Mutating a minibinder against a bacterial pyridoxamine 5'-phosphate oxidase domain protein

An arginine projecting from a strand marks this site, offering both a hydrocarbon stem to pack against and a charged tip for a salt bridge. It belongs to the target, a bacterial pyridoxamine 5'-phosphate oxidase N-terminal domain-containing protein. All structures and outcomes here are computed predictions, with no affinity measurements behind them.

Target sequence: MGYHLGMEPWVQALLGSARRGALATLSPDGRPQAVPVCFALCEGAVVTPIDEKPKSGRPLGRLRNIARNPRVCLLVDHWDEDWSALAWVRVEGSARVLARGDAHPAALAALREKYPQYRTMALEERPLIVIDAEHIVAWRAVP

Starting binder, 64 residues: SLPIEADNVTEEMDKKLEELKEKYKKLGKISSESKFVKKDDSIIIILYGPADPKLVEEILEILQ

Folding the sequences together gives this model.
Amino acid sequence: MGYHLGMEPWVQALLGSARRGALATLSPDGRPQAVPVCFALCEGAVVTPIDEKPKSGRPLGRLRNIARNPRVCLLVDHWDEDWSALAWVRVEGSARVLARGDAHPAALAALREKYPQYRTMALEERPLIVIDAEHIVAWRAVP
Amino acid sequence: SLPIEADNVTEEMDKKLEELKEKYKKLGKISSESKFVKKDDSIIIILYGPADPKLVEEILEILQ
Repeated sequence: MGYHLGMEPWVQALLGSARRGALATLSPDGRPQAVPVCFALCEGAVVTPIDEKPKSGRPLGRLRNIARNPRVCLLVDHWDEDWSALAWVRVEGSARVLARGDAHPAALAALREKYPQYRTMALEERPLIVIDAEHIVAWRAVP
Repeated sequence: SLPIEADNVTEEMDKKLEELKEKYKKLGKISSESKFVKKDDSIIIILYGPADPKLVEEILEILQ
């Protein structure tokens, strides 16, 4: 019926339209950490590139966390001042890393369709995080 | 476990990955269950247990 993993159409729409998600990972000592990421839905998985140098503290943090525990969660929400229009989706799953994005041309295409800024970036040469969704929890307000 | 995957792996990259694997084995910083599986010019590296983040960085640097 719906998209991969039984997703309802409104969940697919929110994941497709939202420009930013919060990616939650666990630090080595088990503290939850969340950072904003760009992402796309591609072939039933969430894809998010490492678009900054690995030596900056921010990109290394999520790779450091995933190295020790690949369990991750992506939270995507729609904020609206009309609270009857509020919604969020949480995608829970595990991460795998493609060393270079050119191993997943469809993911790069999805990212570039969603984010014009990526069309001028060499994502082919950068790592790509692929999140295989295991559980999707979604909520929306009743109008 | 954390899978790290790459295509177009050259012989030089493969050699560097084997040297890296041996280095971390000697340091006791890689699980004996971890696998470096090569097929044609592709590789899947599966790191079991909590992986050393430096190992992940070095793998990605070799494979860039």

The binder's first strand pairs with the target's: binder P3 and E5 form backbone hydrogen bonds with target V97, and E5 also with target A99. Binder E5 makes a salt bridge with the arginine, target R96. A binder loop meets the target helix at A67 and R68, and the binder's second helix lays P53, V56, L60 and L63 across that helix and the nearby target loops. Each trial modifies the baseline, meaning the best design so far, and mutations carry forward only if they improve on it.

Trial 1. What does L2W+E57R do? Result: a large predicted loss. Binder L2 rests against target I66, while binder E57, in the second helix, only grazes target P54. The variant cannot be placed reliably on the target. Tryptophan may be too bulky here, or arginine unsuited to an arginine-rich surface, but the two effects cannot be separated.

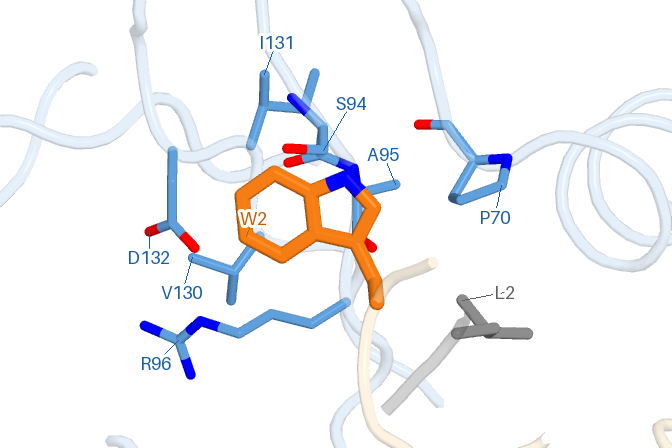
L2W with target P70, A95 and R96, the old side chain in gray, the new one in orange and target residues in blue. Only one of the repeated predictions is pictured each time, with dashes for its possible hydrogen bonds; only those that persist from model to model count as bonds in the text.

Trial 2. How does P3Q+L63D fare? Result: it is inferior by the score. Binder Q3 keeps the backbone bond to target V97 but loses proline's packing on target R96. Binder position 63 trades packing on target A99 for a salt bridge with target R100. Binder D7 gains contact with target A103, yet the binder's L2 packing and E5 salt bridge disappear. The new contacts apparently do not repay those losses.

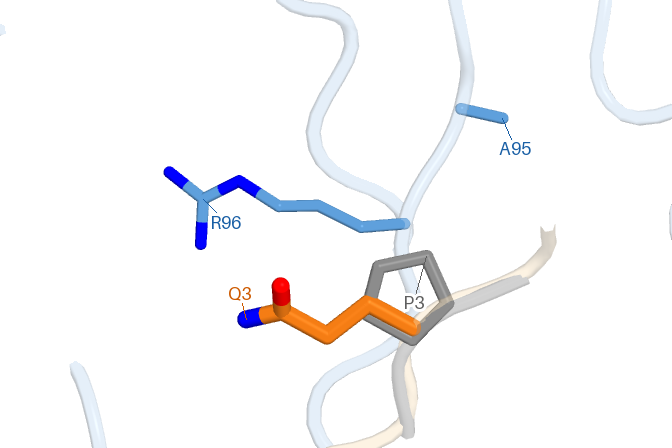
P3Q with target A95 and R96.

Trial 3. What follows from P3G+I4E? Result: a predicted loss. Binder P3 holds target R96 and V97, and its strand neighbour I4 brushes V97. The variant sits differently, with neither new residue in steady contact. Swapping rigid proline for flexible glycine may loosen the strand pairing, though the added charge could also contribute.

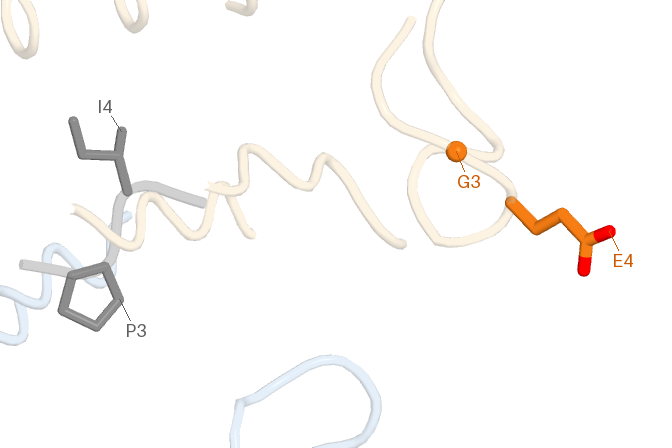
P3G+I4E, with no target residue near enough to draw.

Trial 4. How does E5W+L60F compare? Result: it is far inferior by the score. Binder E5 bridges to target R96 and packs against target L98, while binder L60 nestles among target L63, A99 and P127. No dependable complex emerges afterwards. Tryptophan cannot form the salt bridge, and phenylalanine may crowd a space that leucine fits.

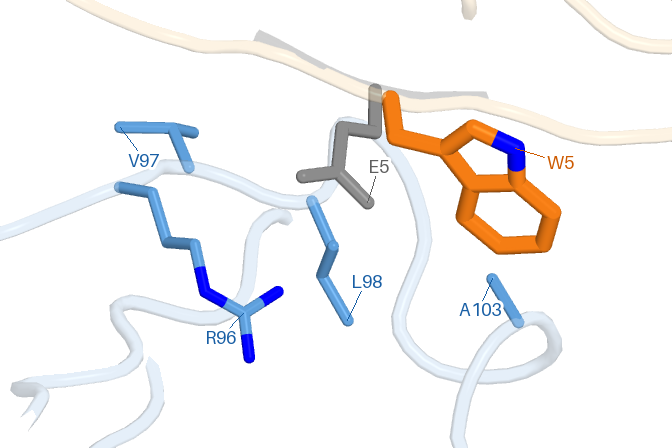
E5W with target R96, V97, L98 and A103.

Trial 5. What is the effect of D40G+E57I? Result: the pair is predicted to be tolerated, with essentially no change, so the baseline stays. Binder loop position 40 has no lasting target contact in either form. Binder I57 now packs against target P59, a reasonable nonpolar match, but the pair shows no net benefit.

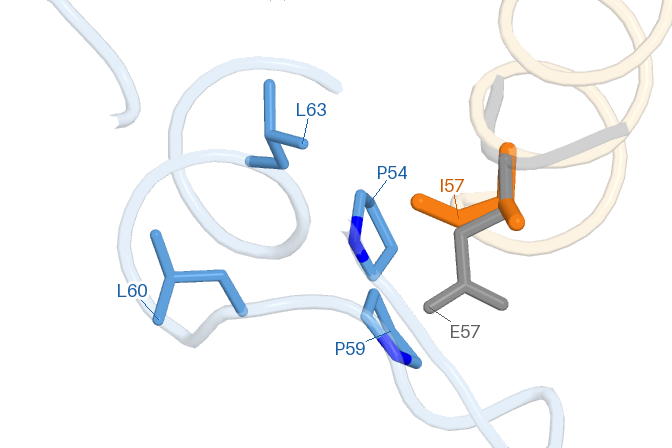
E57I with target P54, P59 and L63.

Trial 6. What happens with V56P+E57R? Result: it is predicted to be severely damaging. Binder V56 lies against target A67 and binder E57 skims target P54, whereas the variant has no convincing placement. Proline lacks a backbone amide hydrogen and may distort the second helix. E57R also appears in trial 1, so it remains a suspect.

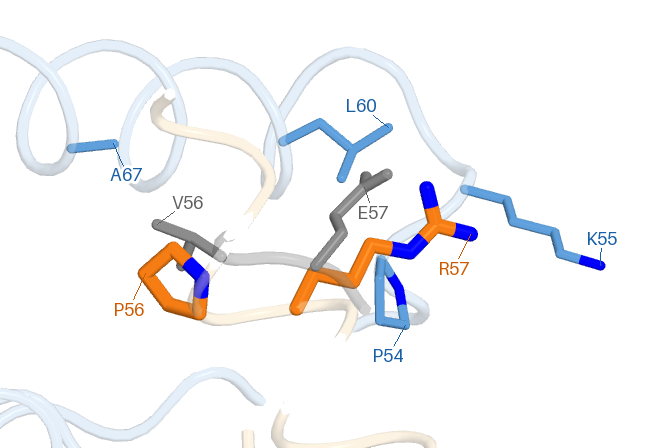
V56P+E57R with target P54, K55 and A67.

Trial 7. Where does A6L+L60I leave the design? Result: far below the baseline by the score. Binder A6 lightly touches target A99, which binder L60 also covers along with target L63 and P127. The variant's position is uncertain. Isoleucine branches closer to the backbone than leucine and may fit this patch poorly, or the larger residue on the strand may interfere.

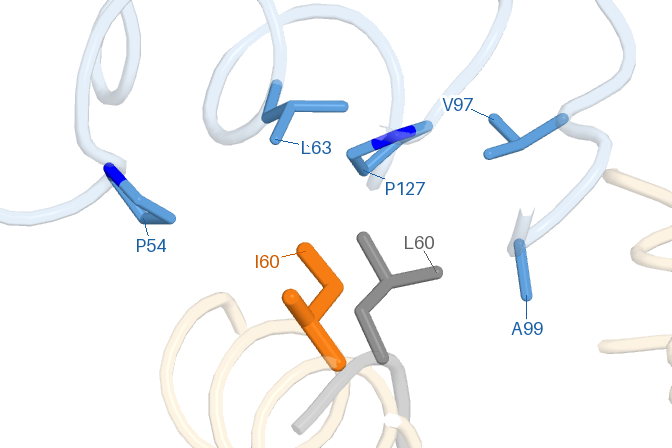
L60I with target L63, V97, A99 and P127.

Trial 8. What comes of P3E+L63E? Result: a heavy predicted loss. Binder P3 and L63 provide nonpolar packing against target R96 and A99 respectively, and with glutamates there, no reliable pose is found. As in trial 2, nearby target arginines seem insufficient reason to exchange packing for negative charge.

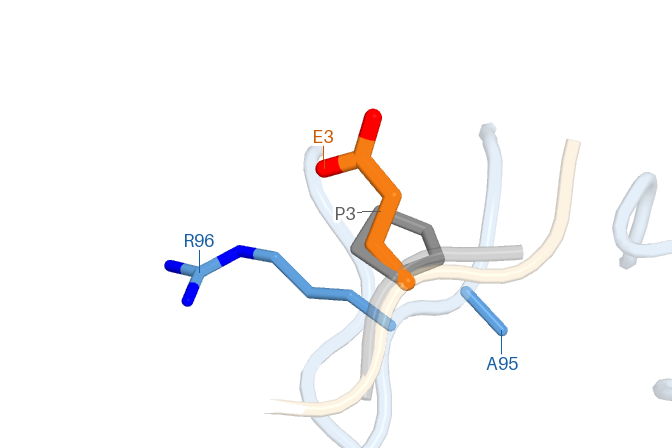
P3E with target A95 and R96.

Trial 9. How does P53E+L63Y perform? Result: it is greatly inferior by the score. Binder P53 and L63 hold opposite ends of the second helix, the first against target R64 and R68, the second against target A99. The variant adopts another pose, where binder E53 pairs with target R90 and binder Y63 has no steady partner. A new salt bridge can thus accompany a poorer design.

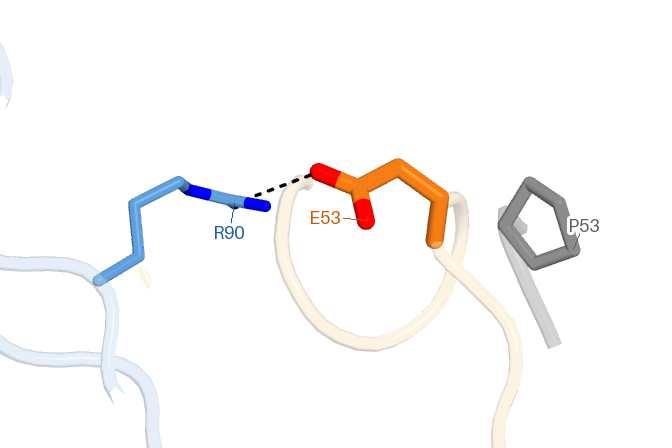
P53E with target R90.

Trial 10. What does G49T+K54D do? Result: a predicted gain, and this becomes the baseline. In the binder loop, G49 only brushes target A67, whereas T49 has a side chain to set against target P70. In the binder helix, K54 has no steady contact, whereas D54 forms a salt bridge with target R64. Binder A51 loses its packing on target A67 but keeps their backbone bond. Added packing, complementary charge or both may account for the gain.

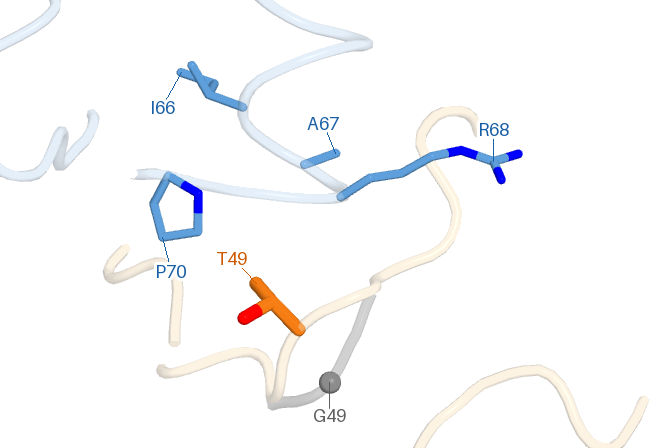
G49T with target I66, A67, R68 and P70.

Trial 11. How does A51G+Q64T fare? Result: it is predicted to be highly damaging. Binder A51 shares a backbone hydrogen bond with target A67, and the binder's terminal Q64 has one with target R100. The variant cannot be positioned with confidence. Both new residues could make such bonds in principle, so the contacts do not explain this, though glycine may slacken the loop.

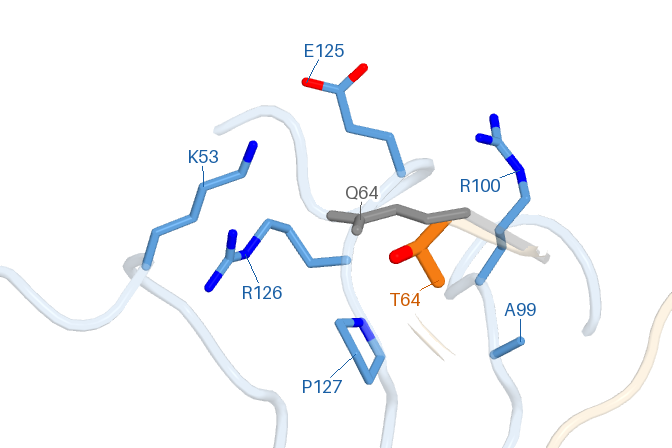
Q64T with target A99, R100, E125 and P127.

Trial 12. What follows from I4M+D7N? Result: a large predicted loss. On the binder's first strand, I4 and D7 make only glancing contact with target V97 and A103 respectively, yet the variant yields no trustworthy complex. Such faint contacts leave the result unexplained.

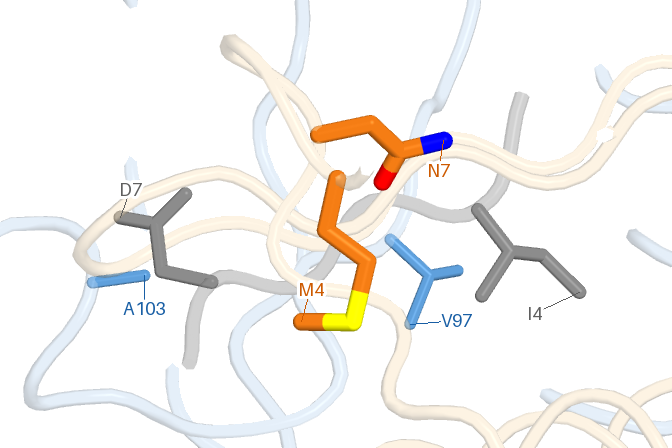
I4M+D7N with target V97 and A103.

Trial 13. How does L2F+T49D compare? Result: it is far inferior by the score. Binder L2 and T49 cover target I66 and P70 respectively, and no clear pose survives their replacement. Aspartate puts charge where threonine offers a methyl group. Phenylalanine, like tryptophan in trial 1, may be too large, although neither aromatic mutation is tested alone.

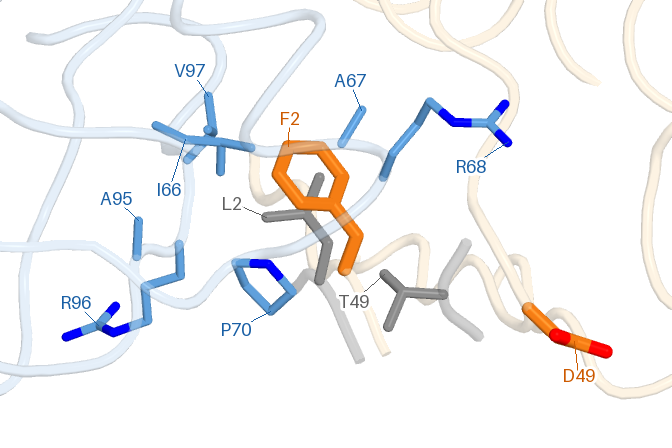
L2F+T49D with target I66, P70 and R96.

Trial 14. What is the effect of A6P+E57N? Result: a steep predicted loss. In this baseline, binder A6 grazes target A99 and binder E57 leans on target P59. The variant has no dependable placement. Proline may bend the strand beside the backbone bonds of binder E5, and the short, polar asparagine may pack less well than glutamate.

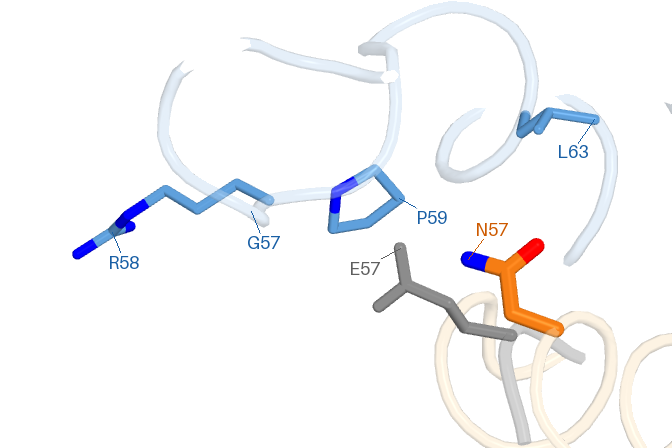
E57N with target R58, P59 and L63.

Trial 15. What happens with I4Q+E57W? Result: it is predicted to be severely damaging. Binder I4 barely reaches target V97 and binder E57 rests on target P59, while the variant's binding mode is unresolved. Tryptophan may overfill the space. Alternatively, the strand may depend on isoleucine, whose branched side chain favors an extended backbone.

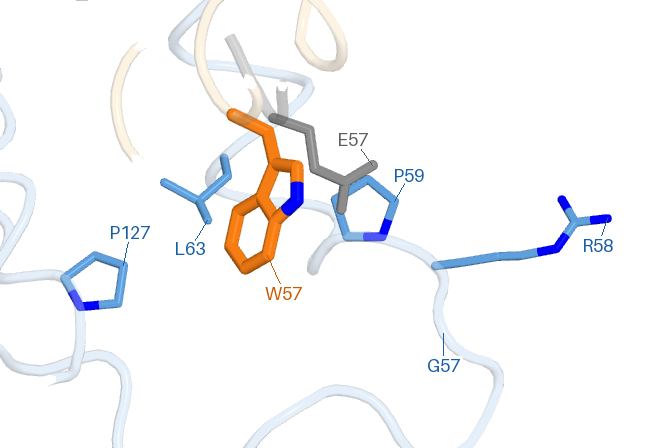
E57W with target P59, L63 and P127.

Trial 16. Where does A6Q+E57F leave the design? Result: far behind the baseline by the score. Binder Q6 packs against target A99 and R100, where alanine only brushes A99. Binder F57 keeps the contact with target P59 and adds target L63 and R64. However, the salt bridge from binder D54 to target R64 is lost, perhaps because the ring disturbs that arginine. Broader contact need not mean a better design.

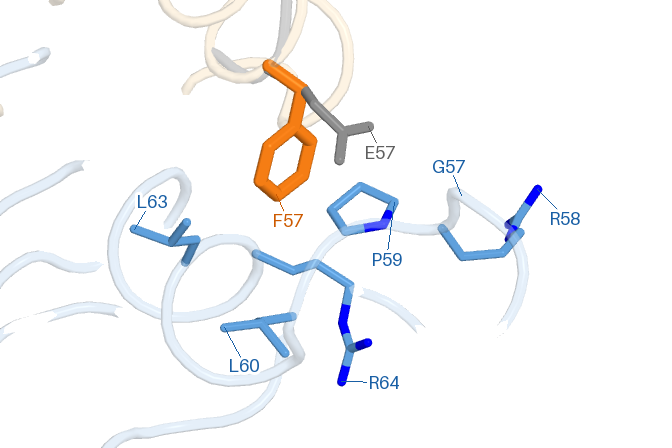
E57F with target P59, L63 and R64.

Trial 17. What comes of T49Y+A51P? Result: a large predicted loss. Binder T49 sits against target P70 and binder A51 bonds to the backbone of target A67, but the altered design has no credible pose. Proline cannot donate a backbone hydrogen bond and may reshape the loop, while tyrosine may be too big for threonine's place.

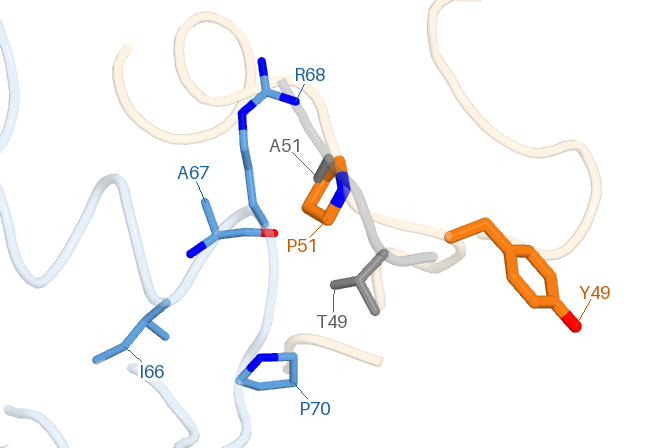
T49Y+A51P with target A67, R68 and P70.

Trial 18. How does L27E+E57L perform? Result: it is superior by the score and becomes the baseline. Binder L57 retains packing on target P59 and extends it to target L63, plausibly matching these nonpolar residues without aromatic bulk. Backbone hydrogen bonding to target R100 shifts from binder Q64 to binder D7 and L63. Position 27, in the binder's first helix, has no steady target contact before or after, but an indirect contribution cannot be excluded.

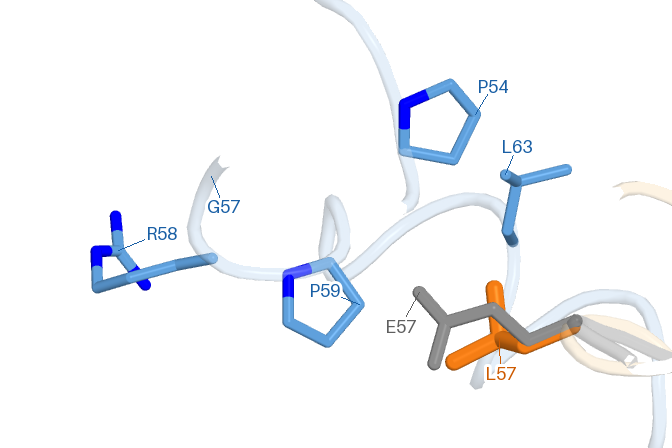
E57L with target P54, P59 and L63.

Trial 19. What does P3M+I4G do? Result: it is predicted to be highly damaging. Binder P3 packs against target R96 and bonds to target V97, which binder I4 just touches. The variant cannot be placed reliably. As in trial 3, removing proline and introducing glycine may leave the strand too flexible to pair well.

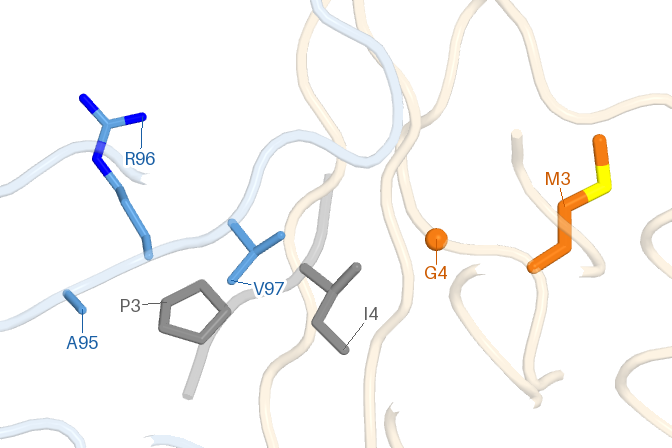
P3M+I4G with target A95, R96 and V97.

The best design comes from trial 18 and carries L27E+G49T+K54D+E57L. It is far superior to the start by the score, and its interface is predicted with confidence.

Final sequence: SLPIEADNVTEEMDKKLEELKEKYKKEGKISSESKFVKKDDSIIIILYTPADPDLVLEILEILQ

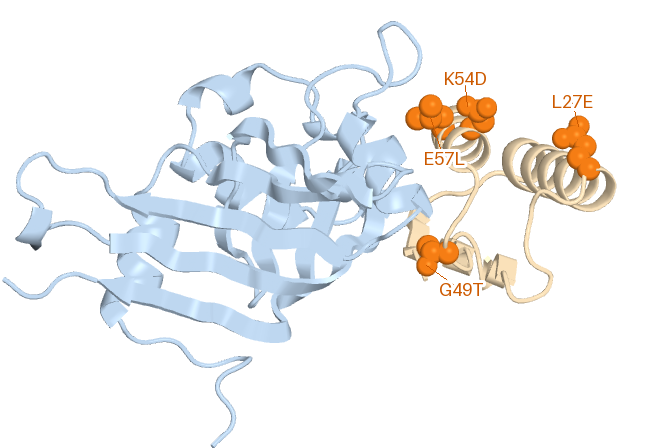
The whole final complex, with the target pale blue, the binder pale orange and side chains that differ from the start as orange spheres.

The predictions favor a binder strand paired with target V97 and A99, with leucine at binder position 2 against target I66, and proline at 3 and glutamate at 5 engaging target R96. In the binder loop, they favor compact residues: T49 against target P70, P50 against target R68, and A51 bonded to target A67. Along the binder's second helix, nonpolar P53, V56, L57, L60 and L63 cover the target helix and the loops at target P59 and A99. Aspartate at binder position 54 accompanies a predicted gain, though its salt bridge with target R64 is not among the final contacts.

Because mutations come in pairs, the cautions are inferences. The predictions argue against aromatic residues at binder positions 2, 5, 49, 57, 60 and 63, acids in place of the packing residues at 3, 49, 53 and 63, and new glycines or prolines in the pairing strand or at 51 and 56. They also favor keeping binder I4 and A6, however lightly these touch the target.